# Tuning a minibinder against a DUF1257 protein

The surface this binder covers on its target, a DUF1257 domain-containing protein, consists of two exposed strand edges and a largely hydrophobic helical face between them. The 67-residue minibinder pairs a strand with each edge and rests its own helix against that face.

Target sequence: MDQNVFMQMMQDDRFEKGFTVDFDDKRLADNYYGVTVPKDQRDVDCTVRIDGKTQVGLVFKEDGKLEIRGDFWGTNMSLKTLSEQLGMLYQAYNFAYQLDAMNFMGQIEQTQDYIELTYTR

Starting binder: VFVFVTFDADEDVEVEVEIVAKGKRRRFRFRNFSEALAMLLYLLREAEDDDDDDEIDNVTVKLKYKR

Modelled complex:
């Protein structure tokens, strides 16, 4: 997962997101409701805001994998849900970007289980 | 609880691509994103390069998690 492509995807309002991302906030808090964050794990590439809170960080690894660090306590989103949405949105955006570049236009159907692009030209 | 998880989004989804050219439907299933995108771009490029071939006018891409 490329950080720059991910940033572009987050700015695309065609896709619904259950969270927001702060690309200028690169350090996790040291404590979340009694849970101490390991000091060597607080530096991240960006932070995810859930319900107006900064709860988790993202690290874009050199091998293209994504690392999620944080505590989901007290939020409306689980680790599973966040990881599923991050992967699905990123991939769907890459398809949409390429189809847009080839002058296709269409609709996006988005559910918890899938994203479907229906494009015509 | 503090969570530390690494995942590869390319490996977590199935992709179905359907293209339509003059009413003929072709459907492809892929086990990862990179193969699906590469195939779609190849097919779209081939259709545009052929002089009198049917141009692809409809594309459906469905991404879902592997079960």
């Amino acid at each position: 997962m490329d950080q720059n492509v991910f940033m572009q995807m987050m700015q695309d309002d065609r896709f619904e997101k259950g969270f927001t991302v702060d690309f200028d906030d690169k350090r996790l808090a040291d404590n979340y409701y009694g849970v101490t964050v390991p000091k060597d794990q607080r530096d991240v590439d960006c932070t995810v805001r859930i319900d107006g809170k900064t709860q988790v960080g993202l690290v874009f690894k050199e091998d293209g994998k994504l690392e999620i660090r944080g505590d989901f306590w007290g939020t409306n989103m689980s680790l599973k849900t966040l990881s599923e949405q991050l992967g699905m949105l990123y991939q769907a955006y890459n398809f949409a970007y390429q189809l847009d570049a080839m002058n296709f236009m269409g609709q996006i159907e988005q559910t918890q289980d899938y994203i479907e692009l229906t494009y015509t030209r | 609880v503090f969570v530390f998880v690494t995942f590869d989004a390319d490996e977590d989804v199935e992709v179905e691509v359907e293209i339509v050219a003059k009413g003929k439907r072709r459907r492809f299933r892929f086990r990862n994103f990179s193969e699906a995108l590469a195939m779609l771009l190849y097919l779209l490029r081939e259709a545009e390069d052929d002089d009198d071939d049917d141009e692809i006018d409809n594309v459906t891409v469905k991404l879902k998690y592997k079960r």

All structures and binding effects here are computed predictions, and none has been measured. Substitutions are always in the binder, and the residues they touch are the target's.

## Round 1: F2Y and E48V

Binder loop residue F2 touches target L28, V37, Q41, R69 and G70, while helical E48 forms a salt bridge with R121. What do tyrosine and valine do here?

The pair scores below the starting design, which remains the current lead. Y2 contacts V35, V37 and G70, and V48 has no lasting partner. Losing the salt bridge plausibly contributes.

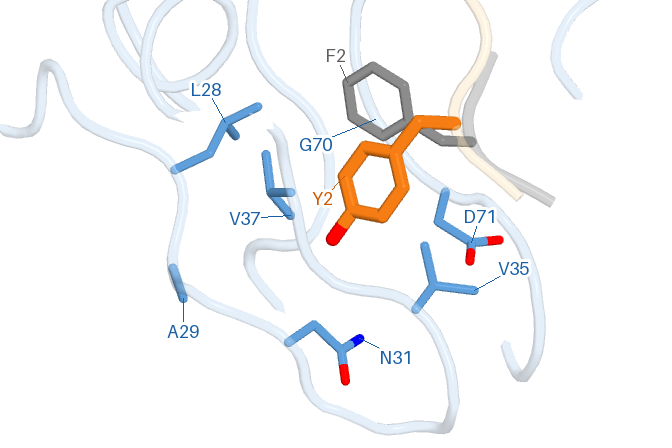
F2Y near target V35, V37 and G70, with the old side chain gray, the new one orange and target residues blue. These views use one predicted model apiece and draw its polar contacts as dashes; the text goes by what most predictions agree on, which may be fewer bonds.

## Round 2: F2P and V5A

In the binder's first strand, V5 pairs with the backbone of target I68 and touches L79. What if it shrinks to alanine while proline replaces F2 beside V37?

The modelled interface improves, and both substitutions carry forward. A5 keeps valine's contacts, while P2 retains only V37. Proline may usefully stiffen the loop, though neither substitution is tested alone.

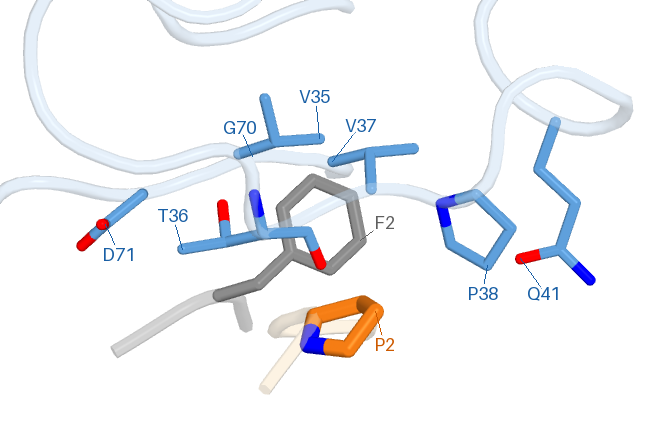
F2P beside target V35, T36 and V37.

## Round 3: V15A and I56E

Binder strand residue V15 touches target F95, and the loop backbone at I56 hydrogen-bonds to R121. How do alanine and glutamate compare?

They are predicted to be deleterious. A15 still reaches F95, but E56 lies against T120 without the R121 bond, which may loosen this end of the strand pairing.

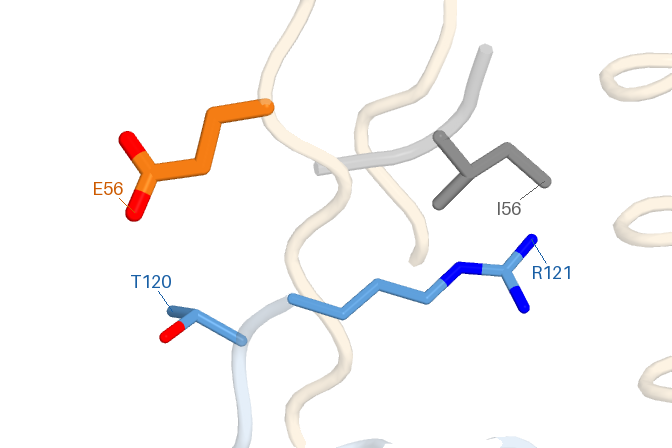
I56E near target T120 and R121, with the old binder laid onto the new pose.

## Round 4: A5M, L37V and L40A

Binder A5 sits against target L79, and helical L37 and L40 meet F95. What follows from enlarging the first and trimming the others?

The modelled interaction gets much weaker. M5 additionally reaches S83. V37 and A40 still touch F95, but binder V15 and A36 lose it, suggesting poorer packing around that aromatic ring.

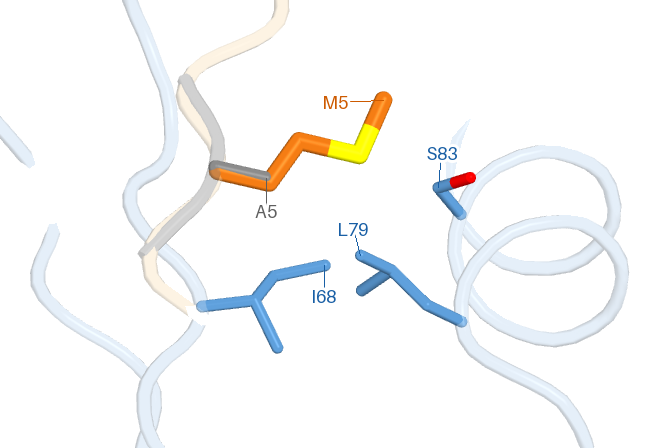
A5M with target I68, L79 and S83.

## Round 5: V1Q, L44T and L63Y

Binder V1 has no steady partner, helical L44 touches target M102 and F104, and strand residue L63 nestles among M88, Q91, A92 and F95. Do more polar side chains suit these sites?

The variant scores far below the current lead. Q1 stays unengaged, T44 loses F104, and Y63 packs against Q91 alone, although its backbone pairing survives. The hydroxyl groups probably suit these hydrophobic patches poorly.

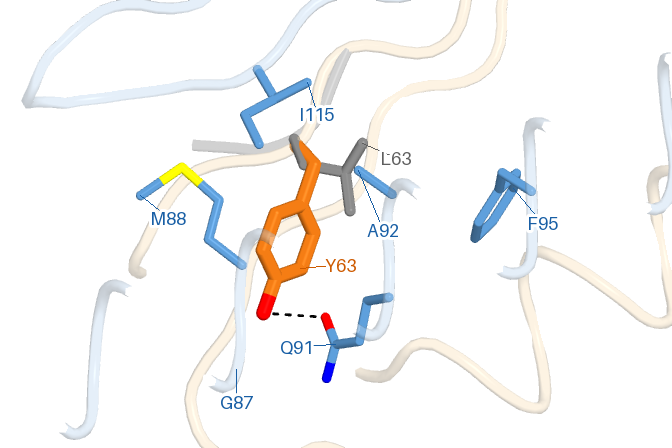
L63Y among target M88, Q91, A92 and F95.

## Round 6: F33L, L44F and Y65D

On the binder helix, F33 touches target Q91, N94 and F95, and L44 meets M102 and F104. Loop residue Y65 contacts E84, M88 and D113. How does replacing all three play out?

The modelled interface deteriorates sharply. L33 keeps its partners and F44 adds L99, but D65 gives up M88, D113 and a hydrogen bond to the E84 backbone. Its negative charge now sits beside E84, making repulsion a likely contributor.

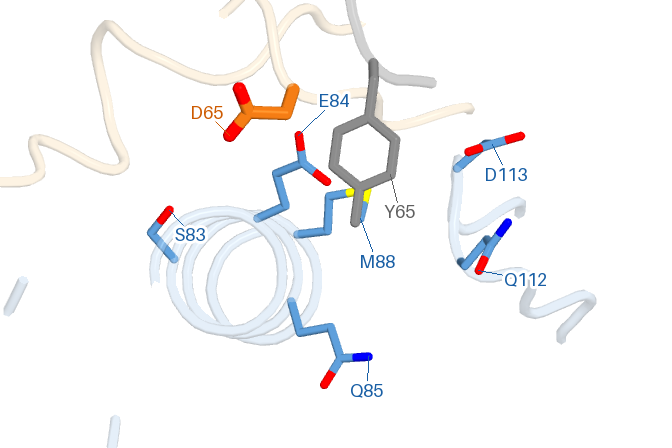
Y65D near target E84, M88 and D113.

## Round 7: F4I and V13E

Binder strand residue F4 lies against target Q41 and R69, and loop residue V13 against M88. What do isoleucine and glutamate bring?

The result is inferior by the score. I4 keeps both partners and adds E67, whereas E13 only grazes M88 and Q91. A carboxylate is probably a poor match for methionine.

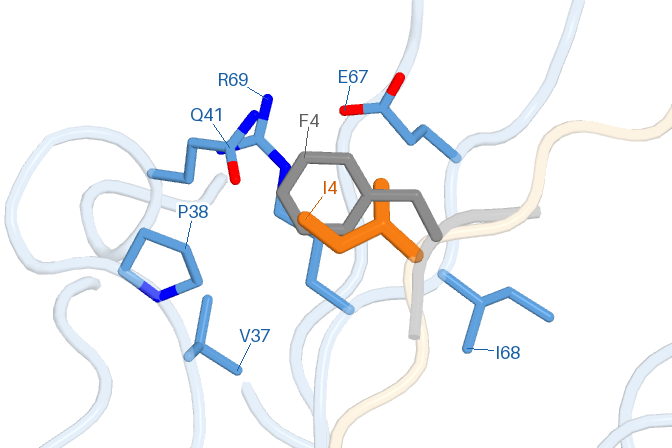
F4I beside target Q41, E67 and R69.

## Round 8: V15F, I56F and L63F

Binder V15 and L63 both touch target F95, while the I56 backbone bonds to R121. What happens with phenylalanine at all three?

The combination is predicted to be strongly deleterious. F15 trades F95 for Q91, F56 loses the R121 bond, and F63 leaves M88 while reaching I115 and L117. The larger rings may crowd the interface.

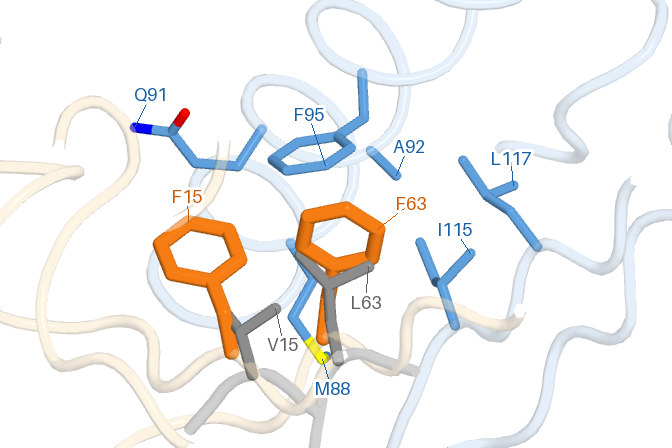
L63F and V15F around target Q91, F95 and L117.

## Round 9: A5G and R67H

Binder A5 touches target L79, and terminal R67 forms a salt bridge with D113. How do glycine and histidine fare?

The modelled interaction gets weaker. G5 still pairs with I68 but has no methyl group to offer L79, and the shorter, mostly uncharged H67 finds no steady partner. Either loss could explain the decline.

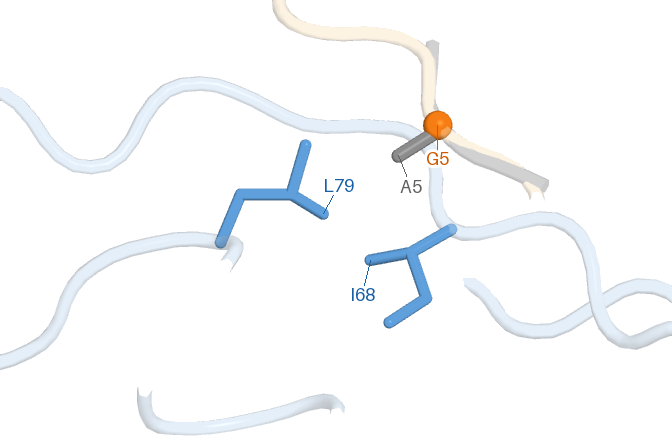
A5G beside target I68 and L79.

## Round 10: P2I and L44V

Binder P2 touches target V37, and L44 spans M102 and F104. What is the effect of beta-branched residues at both?

This design scores below the current lead. I2 adds Y32, but V44 loses F104, as threonine did, and is probably too short to span the patch.

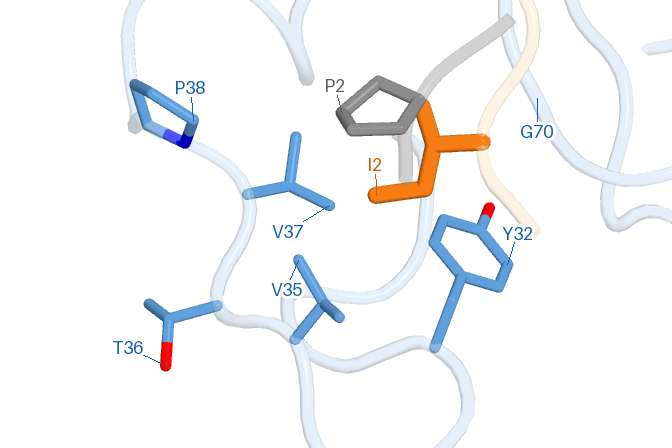
P2I near target Y32 and V37.

## Round 11: V3P, A9G and V61I

In the binder's strands, V3 pairs with target G70 and touches L79, while V61 meets F95 and L117. The loop backbone at A9 bonds to Q91. Do these substitutions shift the balance?

They are predicted to be roughly neutral, and none is kept. P3 retains the G70 bond but loses L79, G9 only brushes Q91, and I61 preserves valine's contacts. Intact strand pairing may explain the tolerance.

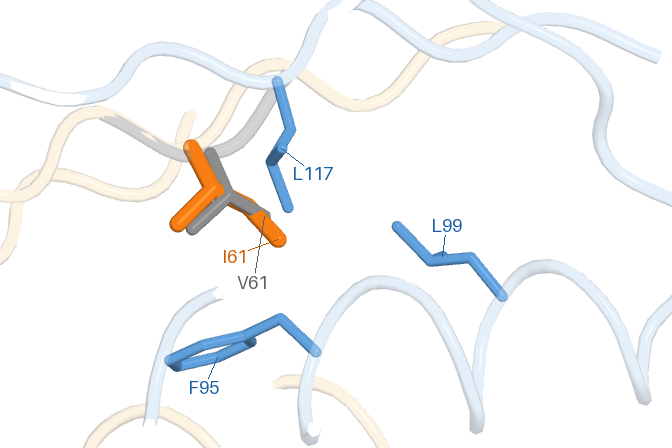
V61I with target F95, L99 and L117.

## Round 12: L41Y, E48R and Y65F

Binder helix residues L41 and E48 engage target Q98 and R121 respectively, and Y65 hydrogen-bonds to the E84 backbone. What comes of two aromatic substitutions and a charge reversal?

The modelled interface deteriorates. Y41 adds M102 and a backbone hydrogen bond to Q98, but R48 cannot form the salt bridge, and F65 keeps its packing without the hydrogen bond. Those polar losses seem to outweigh the gains.

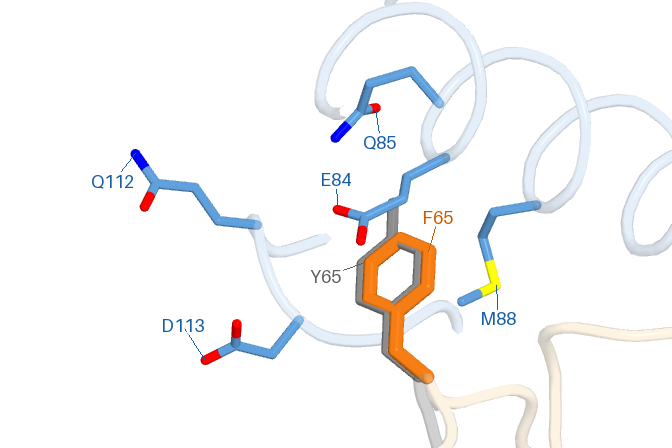
Y65F beside target E84, M88 and D113.

## Round 13: D12A, L63K and Y65F

Binder loop residue D12 skims target S83, L63 sits beside A92 and F95, and Y65 rests on E84 and M88. How do alanine, lysine and phenylalanine perform?

The variant is far inferior by the score. Its placement on the target is too uncertain to read contacts from. Burying lysine's charge at position 63 is a plausible cause.

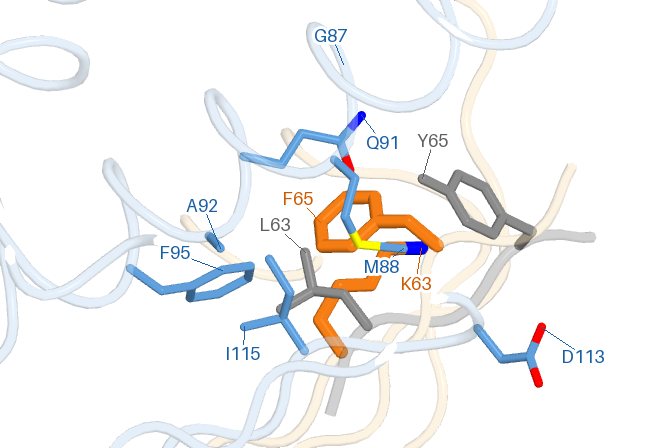
Y65F and L63K near target M88, F95 and D113, with the variant laid onto the earlier design's pose.

## Round 14: F33A, L44I and K66P

Binder F33 covers target Q91, N94 and F95, L44 touches M102 and F104, and loop residue K66 has no steady partner. What if they become alanine, isoleucine and proline?

The trio is predicted to be beneficial and joins the current lead. A33 touches only Q91, I44 keeps both partners, and P66 stays unengaged. Binder D10 gains a hydrogen bond to target Q91, and the V1 backbone gains one to target D71. Removing the ring may free Q91, and proline may steady the tail, but their contributions cannot be separated.

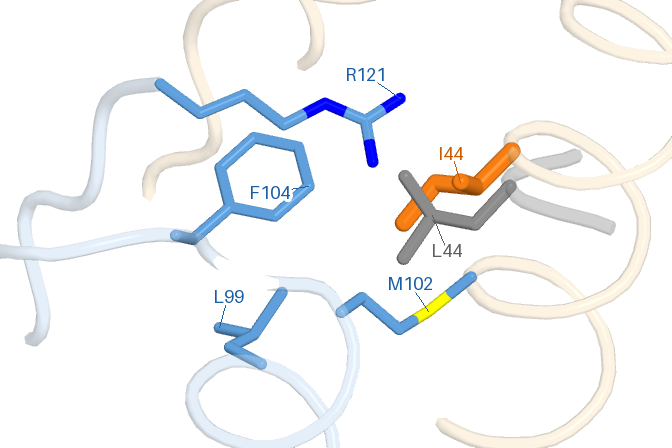
L44I against target M102 and F104.

## Round 15: P2R, V3N and D57E

Binder P2 now touches target V35, T36 and V37, V3 meets F72 and L79, and strand residue D57 pairs with R121. What do arginine, asparagine and glutamate change?

The variant scores about level with the current lead, which stays. R2 has no lasting contact, and N3 packs against G70 and D71 instead. N3 and E57 preserve their backbone pairing, which may matter more than these side chains.

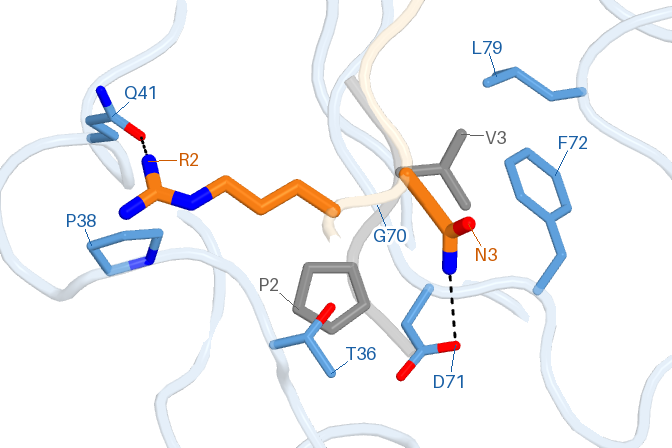
V3N and P2R near target T36, G70, D71 and F72.

## Round 16: T6V and A33F

Binder strand residue T6 lightly brushes target L66 and E67, and A33 touches Q91. What happens when valine arrives and phenylalanine returns?

The modelled interaction gets weaker. V6 meets K65 and F33 regains N94 and F95, but binder D10 loses its bond to Q91. This fits the idea that the ring interferes with that bond, although T6V could also be responsible.

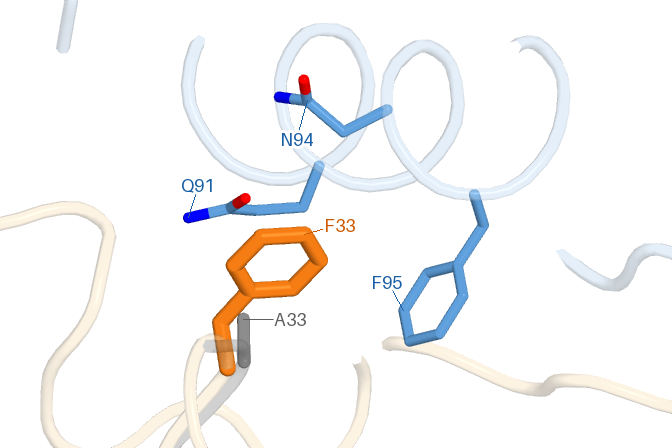
A33F with target Q91, N94 and F95.

## The design with F2P, V5A, F33A, L44I and K66P

The best design comes from round 14. It scores far above the start, and its interface is predicted with confidence.

Final binder: VPVFATFDADEDVEVEVEIVAKGKRRRFRFRNASEALAMLLYLIREAEDDDDDDEIDNVTVKLKYPR

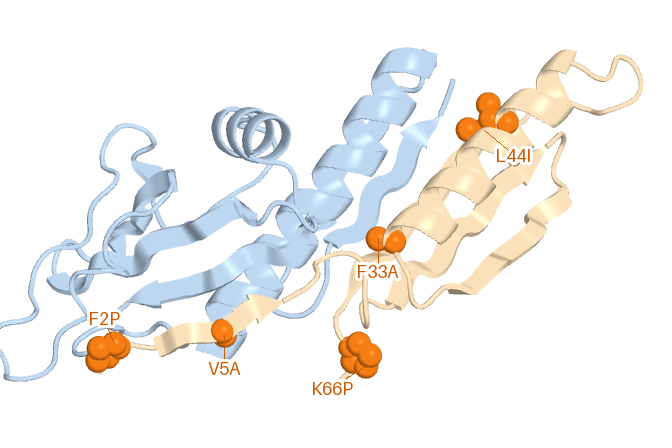
The final complex, with the target pale blue, the binder pale orange and side chains that differ from the start as orange spheres.

## What this target wants

The predictions favor backbone pairing along both edges: binder positions 3, 5 and 7 with target G70, I68 and L66, and positions 57, 59, 61 and 63 with R121, Y119, L117 and I115.

Side-chain preferences are less certain because substitutions always come in groups. The models favor aliphatic residues at binder positions 15, 37, 40 and 61 around target F95, leucine at 63, and isoleucine or leucine at 44 to span M102 and F104. Alanine suits 5 and 33, and proline fits at 2 and 66. At the rim, they favor tyrosine at 65, an acid at 48 facing target R121, and arginine at 67 facing D113.

They disfavor aromatic or charged residues at 63, shortened side chains at 37, 40 and 44, glycine or methionine at 5, and acids beside target E84 or M88.